Nanobody design against the donkey polymeric immunoglobulin receptor

The target was an Ig-like V-type domain of the polymeric immunoglobulin receptor from Equus asinus.

Target sequence: GSSVRFDCALGPEVVNVAKFLCQKNKEKTCNLVANTLGQRNQTFKGRILSQNNNGVFSVDITNLRKEDAGLYLCGANSDGQPQKSRPIQAWQLFVNEETTF

Starting nanobody, numbered sequentially rather than by an antibody scheme: QLQLVESGGGLVQAGGSLRLSCTASGFTSNMGWFRQGPGKEREFVASIRAIDGSTNYADSVKGRFTISRDNAKNTLYLQMNSLKSEDTAVYYCAARQNSGSFDPGVKLQIIYWGKGTRVTVSS

All structures and rankings here were predictions about the interface, and none was checked by experiment.

Trial 1 made the replacements G105L and I110L in the binder. G105 had formed a backbone hydrogen bond with target N96, and I110 had rested against target W91. The variant ranked worse than the start, which remained the running best. It could not be placed reliably on the target, so no contacts were available to show which replacement was responsible.

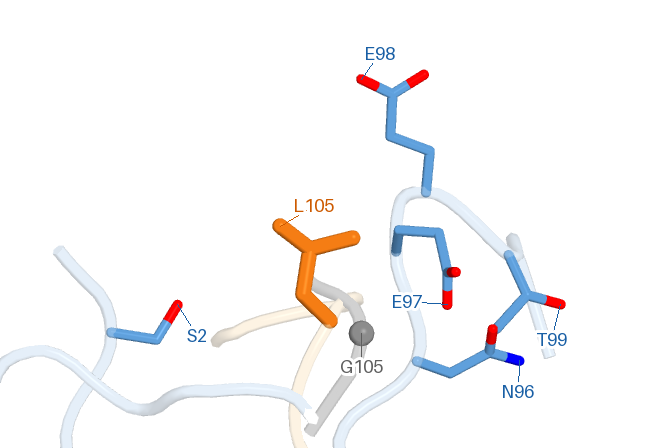
G105L near target S2 and N96 to T99, with the old side chain in gray, the new one in orange and target residues in blue. These views use one predicted model apiece and draw its polar contacts as dashes; the description keeps to bonds found in a majority of the models.

Trial 2 combined I51S and R96L. Binder I51 had no consistent contact with the target, while R96 lay against target Q92. The pair was computed to be favorable, and both replacements entered the running best. S51 also made no lasting contact, but L96 now met target F101. A leucine against an aromatic ring can bury nonpolar surface without burying a charge, which may explain the gain, although an indirect contribution from I51S could not be excluded.

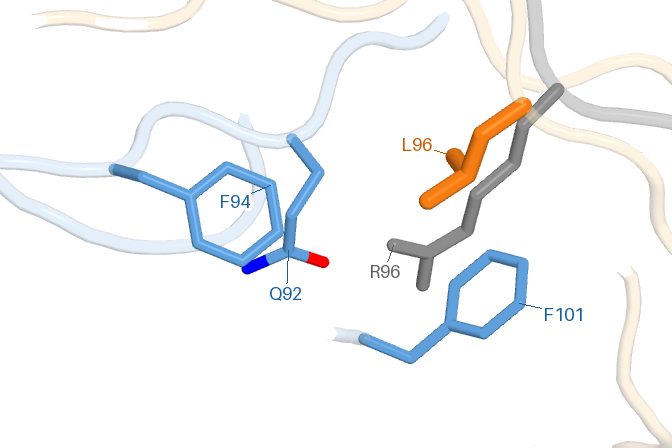
R96L with target Q92, F94 and F101.

Trial 3 introduced N30A and A94K. Binder N30 had only grazed target F101, and A94 had packed against the same residue. This design ranked far better and became the running best, carrying both replacements forward. A30 and K94 each packed against F101. Elsewhere, binder D103 gained a hydrogen bond to the backbone of target S3, K107 reached target T99 and I110 met target W91, while Q109 left target F94. The alanine methyl group and the long aliphatic stem of lysine plausibly made a closer enclosure for F101, but their separate shares were unknown.

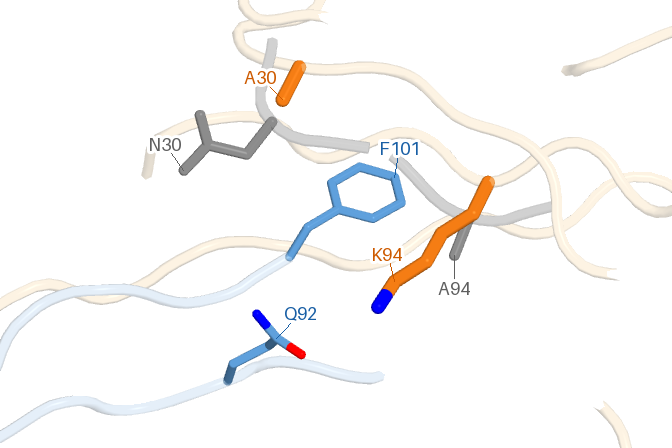
N30A and A94K with target Q92 and F101.

In trial 4, K94A and L96T altered binder side chains that had both touched target F101. The result ranked far worse than the running best. A94 and T96 still reached F101, while binder K107 lost target T99 and Q109 regained target F94. The shorter side chains probably covered the ring less completely, so a contact could persist and still be worth less.

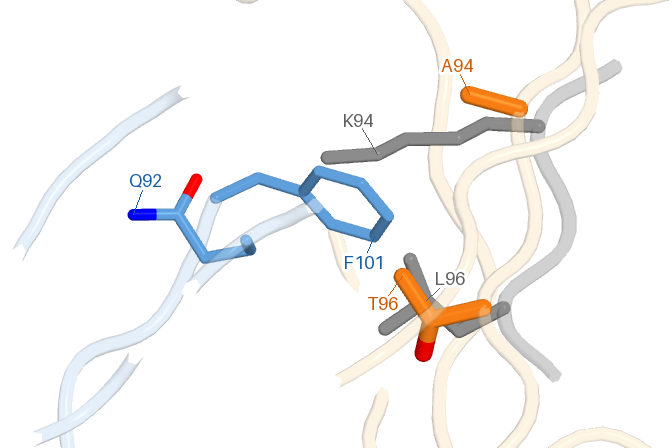
K94A and L96T beside target Q92 and F101.

Trial 5 paired G32W with L96D. Binder G32 had been in marginal contact with target F101, and L96 had packed against it. The combination was computed to be strongly unfavorable. Neither new residue held a steady contact with the target, and binder A30, F34 and F44 all lost F101, although Q109 picked up target F94. Tryptophan may have filled the space that the ring needed, and aspartate would have put a charge beside a nonpolar group. Either could have displaced F101.

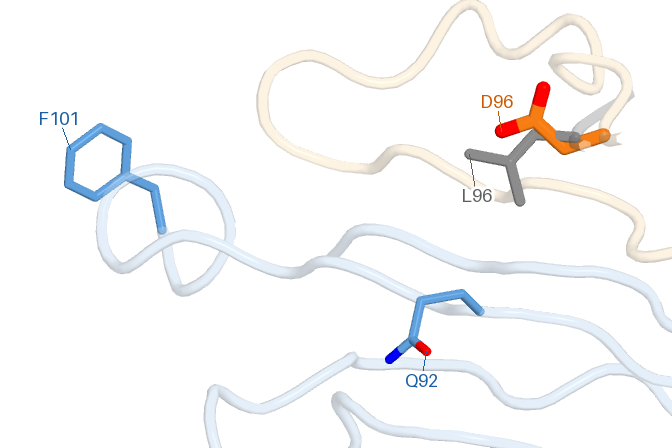
L96D with target Q92 and F101.

Trial 6 tested A30S and I111G. Binder A30 had touched target F101, while I111 had made a backbone hydrogen bond with target A90 and lain across A90, W91 and Q92. The design ranked far worse, and its position on the target was too uncertain for contacts to be read. Glycine removes side-chain packing and loosens an extended backbone, which offered a likely explanation, though the more polar serine may also have mattered.

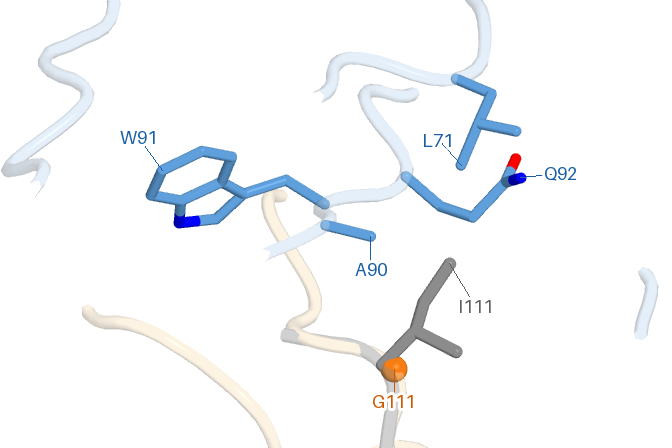
I111G with target L71, A90, W91 and Q92.

The replacements in trial 7 were L108G and I110L. Binder L108 had sat among target V4, F6, W91 and L93, with I110 also against W91. This variant ranked far below the running best. G108 merely brushed target Q92, whereas L110 kept the W91 contact. Removing the leucine from a hydrophobic cluster was the most evident cost, but the trial did not separate it from the effect of I110L.

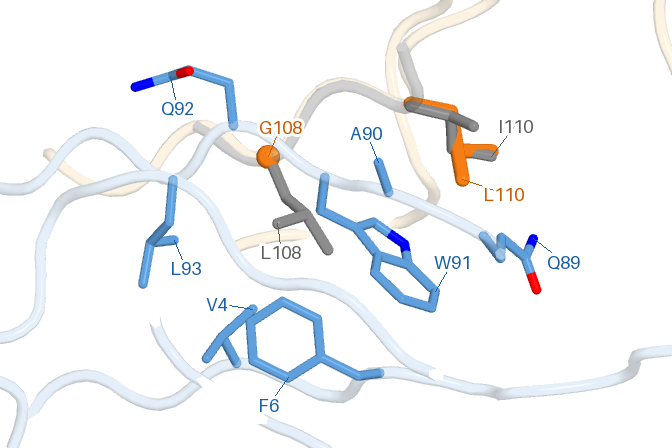
L108G and I110L among target V4, F6, W91, Q92 and L93.

Trial 8 made G105S and I110T, at the binder residues that had bonded to the backbone of target N96 and leaned on target W91, respectively. The ranking was essentially unchanged, and the running best was kept. S105 preserved the backbone bond and added a hydrogen bond to target S2, and T110 still touched W91. Binder D103 traded its S2 packing and its bond to target S3 for a hydrogen bond with S2, and Q109 met target T99. Both positions appeared to accept a small polar residue, unless opposing effects had cancelled.

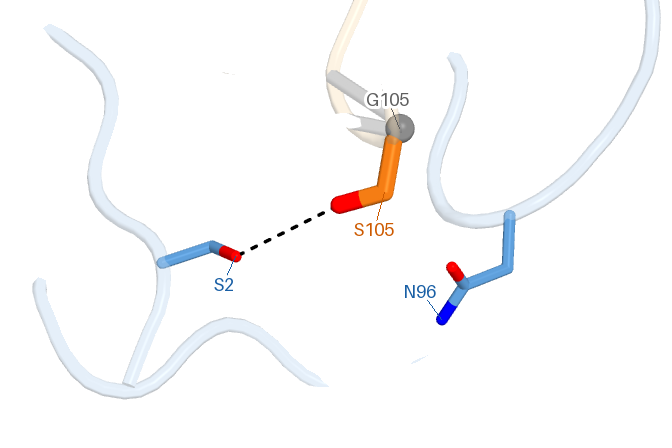
G105S with target S2 and N96.

Trial 9 joined K94A with Q109F. Binder K94 had packed against target F101, and Q109 had shared a backbone hydrogen bond with target Q92. The pair ranked worse. A94 stayed in touch with F101, and F109 kept the backbone bond while adding packing against target F94 and T99. Binder E41, R49 and F102 gained contacts with target K28, T99 and R5, respectively, but I110 lost target W91. The added contacts apparently did not repay that loss or the removal of the lysine. Both designs containing K94A had fallen behind, which suggested a role for K94 without isolating it.

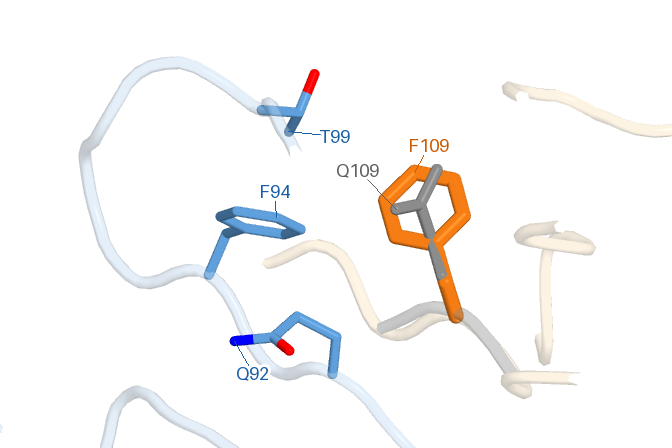
Q109F beside target Q92, F94 and T99.

In trial 10 the binder received D103N and L108W. D103 had touched target S2 and hydrogen-bonded to the backbone of S3, and L108 had occupied the cluster of target V4, F6, W91 and L93. These replacements were computed to be highly unfavorable. N103 only skimmed S2 and S3. W108 retained V4, W91 and L93 but missed F6, and binder K107 stopped packing against target F94. The indole may have been too large to sit where leucine had, and the loosened contact at position 103 may have added to the cost.

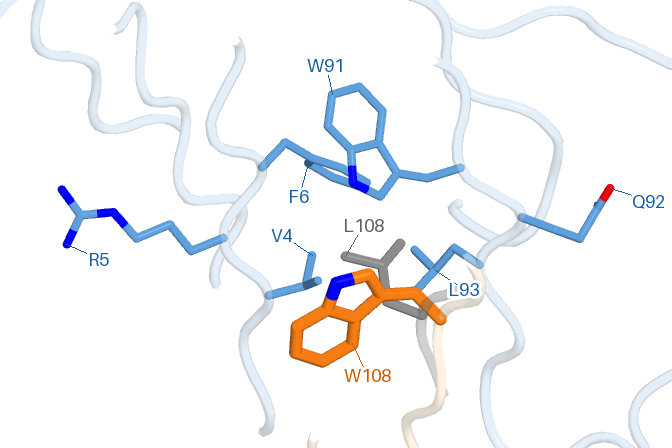
L108W among target V4, F6, W91 and L93.

Trial 11 combined L96R, which restored the starting residue, with Q109S. Binder L96 had lain against target F101, and Q109 had paired with the backbone of target Q92. The design ranked worse than the running best. R96 made only glancing contacts with target F94, T99, T100 and F101. S109 kept its backbone bond, but binder D103 lost its bond to target S3. Together with trial 2, this suggested that leucine suited F101 better than a long, charged arginine did at this position.

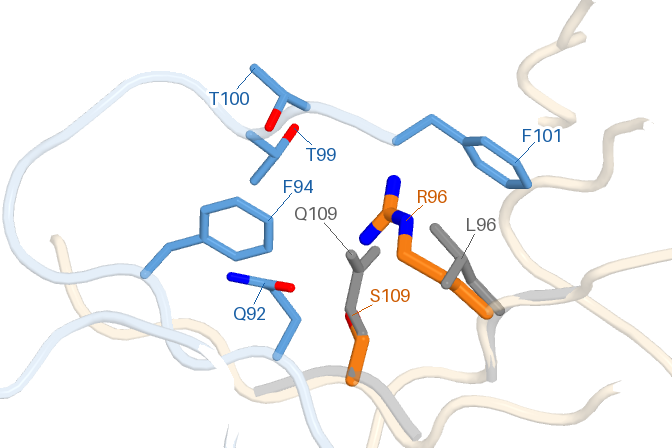
L96R and Q109S with target Q92, F94, T99, T100 and F101.

Trial 12 placed aromatic residues in the binder through K107W and I111Y. K107 had bonded to the backbone of target F94 and packed against F94 and T99, while I111 had bonded to target A90 and covered A90 to Q92. A far worse ranking followed. No dependable binding geometry emerged, so crowding of the paired backbones by the larger rings remained only a possible cause.

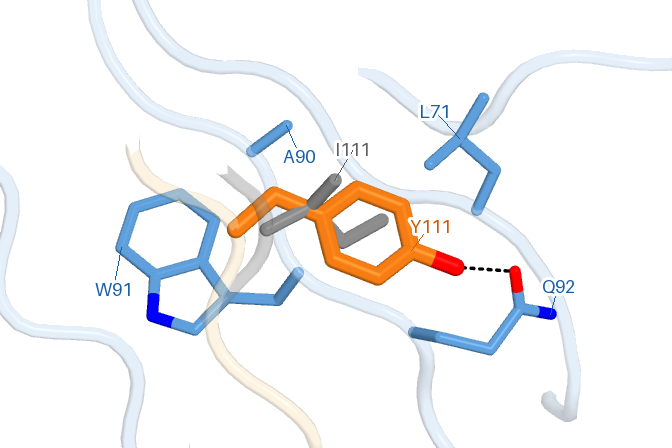
I111Y near target L71, A90, W91 and Q92.

Trial 13 tested K107V and L108E. Binder K107 had lain along target F94 and T99, and L108 had nestled among target V4, F6, W91 and L93. The change was computed to be strongly unfavorable, and the arrangement of the complex was left uncertain. Burying a glutamate among hydrophobic residues is usually costly, making L108E the likelier cause, though the shorter valine could have contributed.

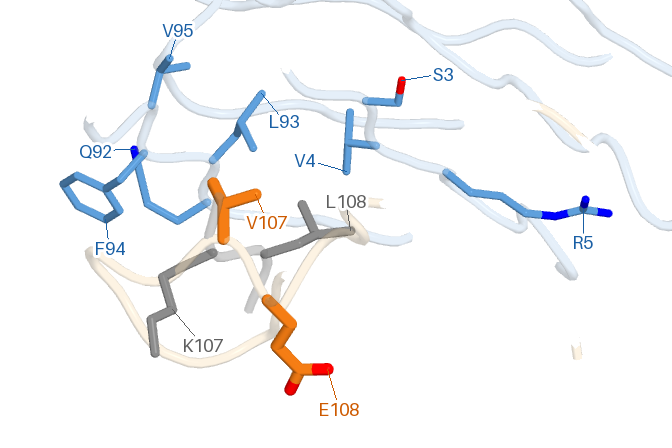
K107V and L108E with target S3 to R5 and Q92 to V95.

Trial 14 brought together A30N, another return to a starting residue, and Q109S. Binder A30 had contacted target F101, and Q109 had held the backbone of target Q92. The variant ranked worse. Both contacts survived, but binder F44 lost F101, D103 lost its bond to target S3, and K107 lost target T99. The larger, polar asparagine may have shifted F101 within its enclosure. However, Q109S and the loss of the S3 bond had also coincided in trial 11, so the serine could have shared the blame.

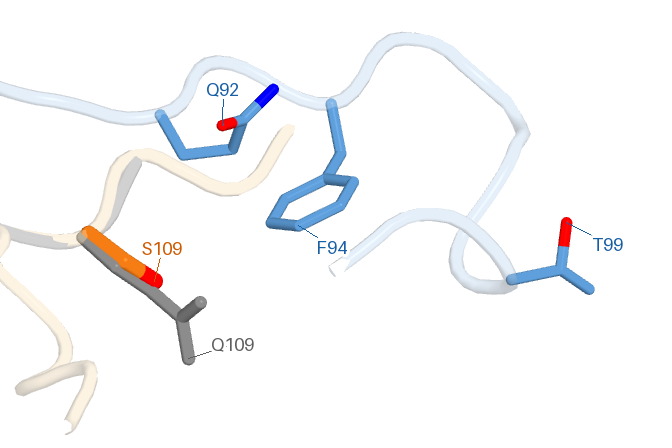
Q109S with target Q92, F94 and T99.

Trial 15 made M31I and I110L. Binder M31 had scarcely reached target F101, and I110 had rested on target W91. The design ranked far worse. I31 had no persistent target contact and L110 still met W91, so the contacts did not account for a drop this large. Every design with I110L had ranked lower, whereas the one with threonine had held level. That hinted at a preference for a beta-branched residue, although I110L was never tested alone.

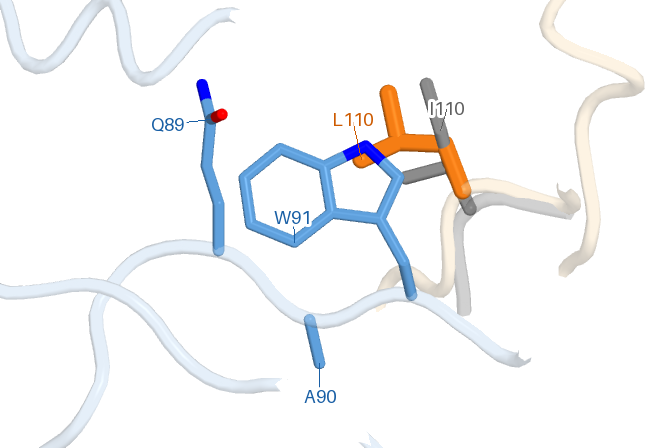
I110L beside target Q89, A90 and W91.

In trial 16, L96F and L108I replaced the binder leucine that had faced target F101 and the one that had sat among target V4, F6, W91 and L93. The pair was computed to be highly unfavorable. F96 touched both F101 and target Q92, while I108 kept V4, F6 and W91 but lost L93. Binder Q109 gained a hydrogen bond to target T99 as K107 lost contact with it. Since both replacements were hydrophobic, side-chain shape probably mattered at one or both sites.

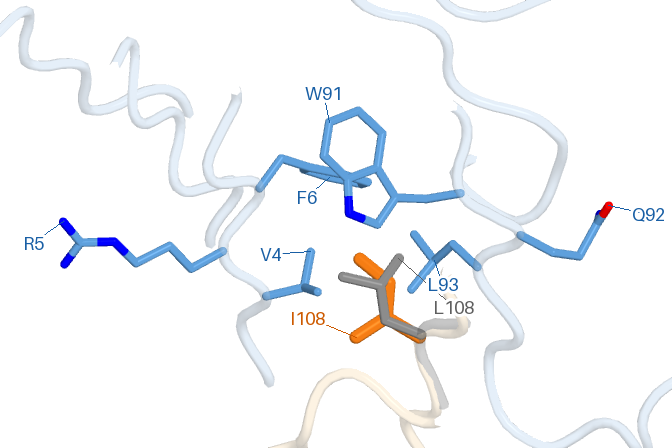
L108I among target V4, F6, W91 and L93.

Trial 17 combined I110V and I111T. Binder I110 had touched target W91, and I111 had spanned target A90, W91 and Q92 while bonding to the A90 backbone. The result ranked far worse than the running best. V110 held on to W91, and T111 preserved the backbone bond but packed only against A90. The lost coverage of W91 and Q92 was the likelier cause, particularly as a smaller residue at position 110 had been tolerated in trial 8.

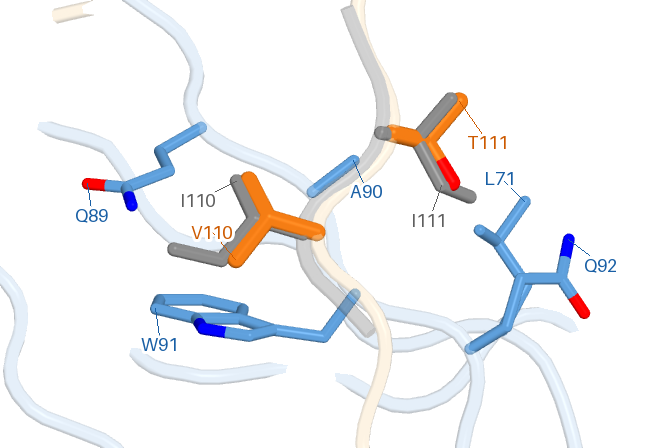
I110V and I111T with target L71 and Q89 to Q92.

Trial 18 introduced A30V and V106T. Binder A30 had packed against target F101, and V106 against target V4 and L64. This combination was computed to be strongly unfavorable. V30 still met F101, but T106 made only faint contacts with target S2, L64, L93 and F94. Binder K107 lost target T99 and I110 lost target W91, while Q109 gained target F94. Threonine resembles valine in shape, so its hydroxyl may have been a poor match for this nonpolar patch. Extra bulk at position 30 could also have contributed.

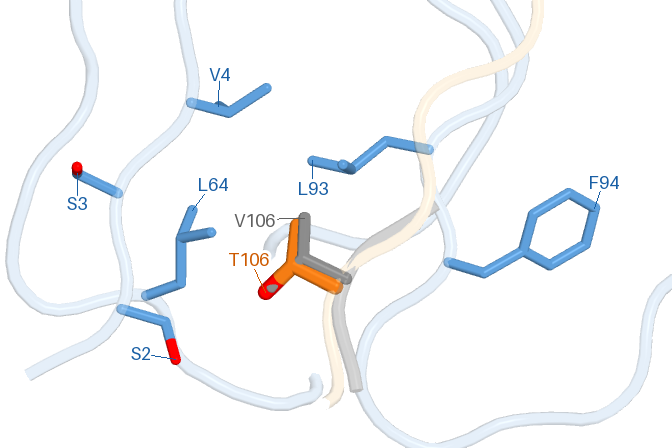
V106T with target S2, V4, L64, L93 and F94.

The best design overall came from trial 3. It carried N30A, I51S, A94K and R96L, ranked far better than the start, and had a confidently predicted interface.

Its sequence was: QLQLVESGGGLVQAGGSLRLSCTASGFTSAMGWFRQGPGKEREFVASIRASDGSTNYADSVKGRFTISRDNAKNTLYLQMNSLKSEDTAVYYCKALQNSGSFDPGVKLQIIYWGKGTRVTVSS

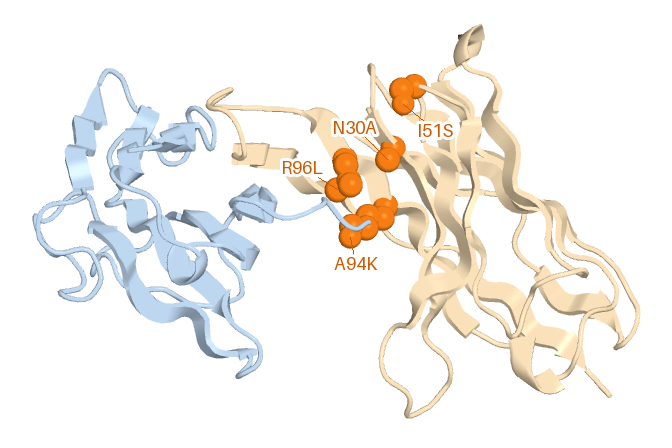
The whole final complex, with the target in pale blue, the binder in pale orange and the side chains that differ from the start as orange spheres.

The predictions favored a binder that ran an extended segment alongside the target, with backbone hydrogen bonds from binder G105, K107, Q109 and I111 to target N96, F94, Q92 and A90. Those bonds appeared to need well-fitted aliphatic side chains around them: valine at binder position 106 for target V4 and L64, leucine at 108 for target V4, F6, W91 and L93, and isoleucine at 111 for target A90 to Q92. Binder D103 against target S2 and S3, K107 against target F94 and T99, and I110 against target W91 completed this stretch. Serine at 105 and threonine at 110 were tolerated together.

The predictions also favored enclosing target F101 with a small alanine at binder position 30, lysine at 94 and leucine at 96, supported by binder F34, F44 and S47. They disfavored designs with a charged or polar residue at 96, tryptophan at 32, a polar residue at 106, leucine at 110, or any of the tested changes in size, shape or polarity at 108 and 111. Because every trial made a pair of replacements, these preferences for individual positions remained inferences.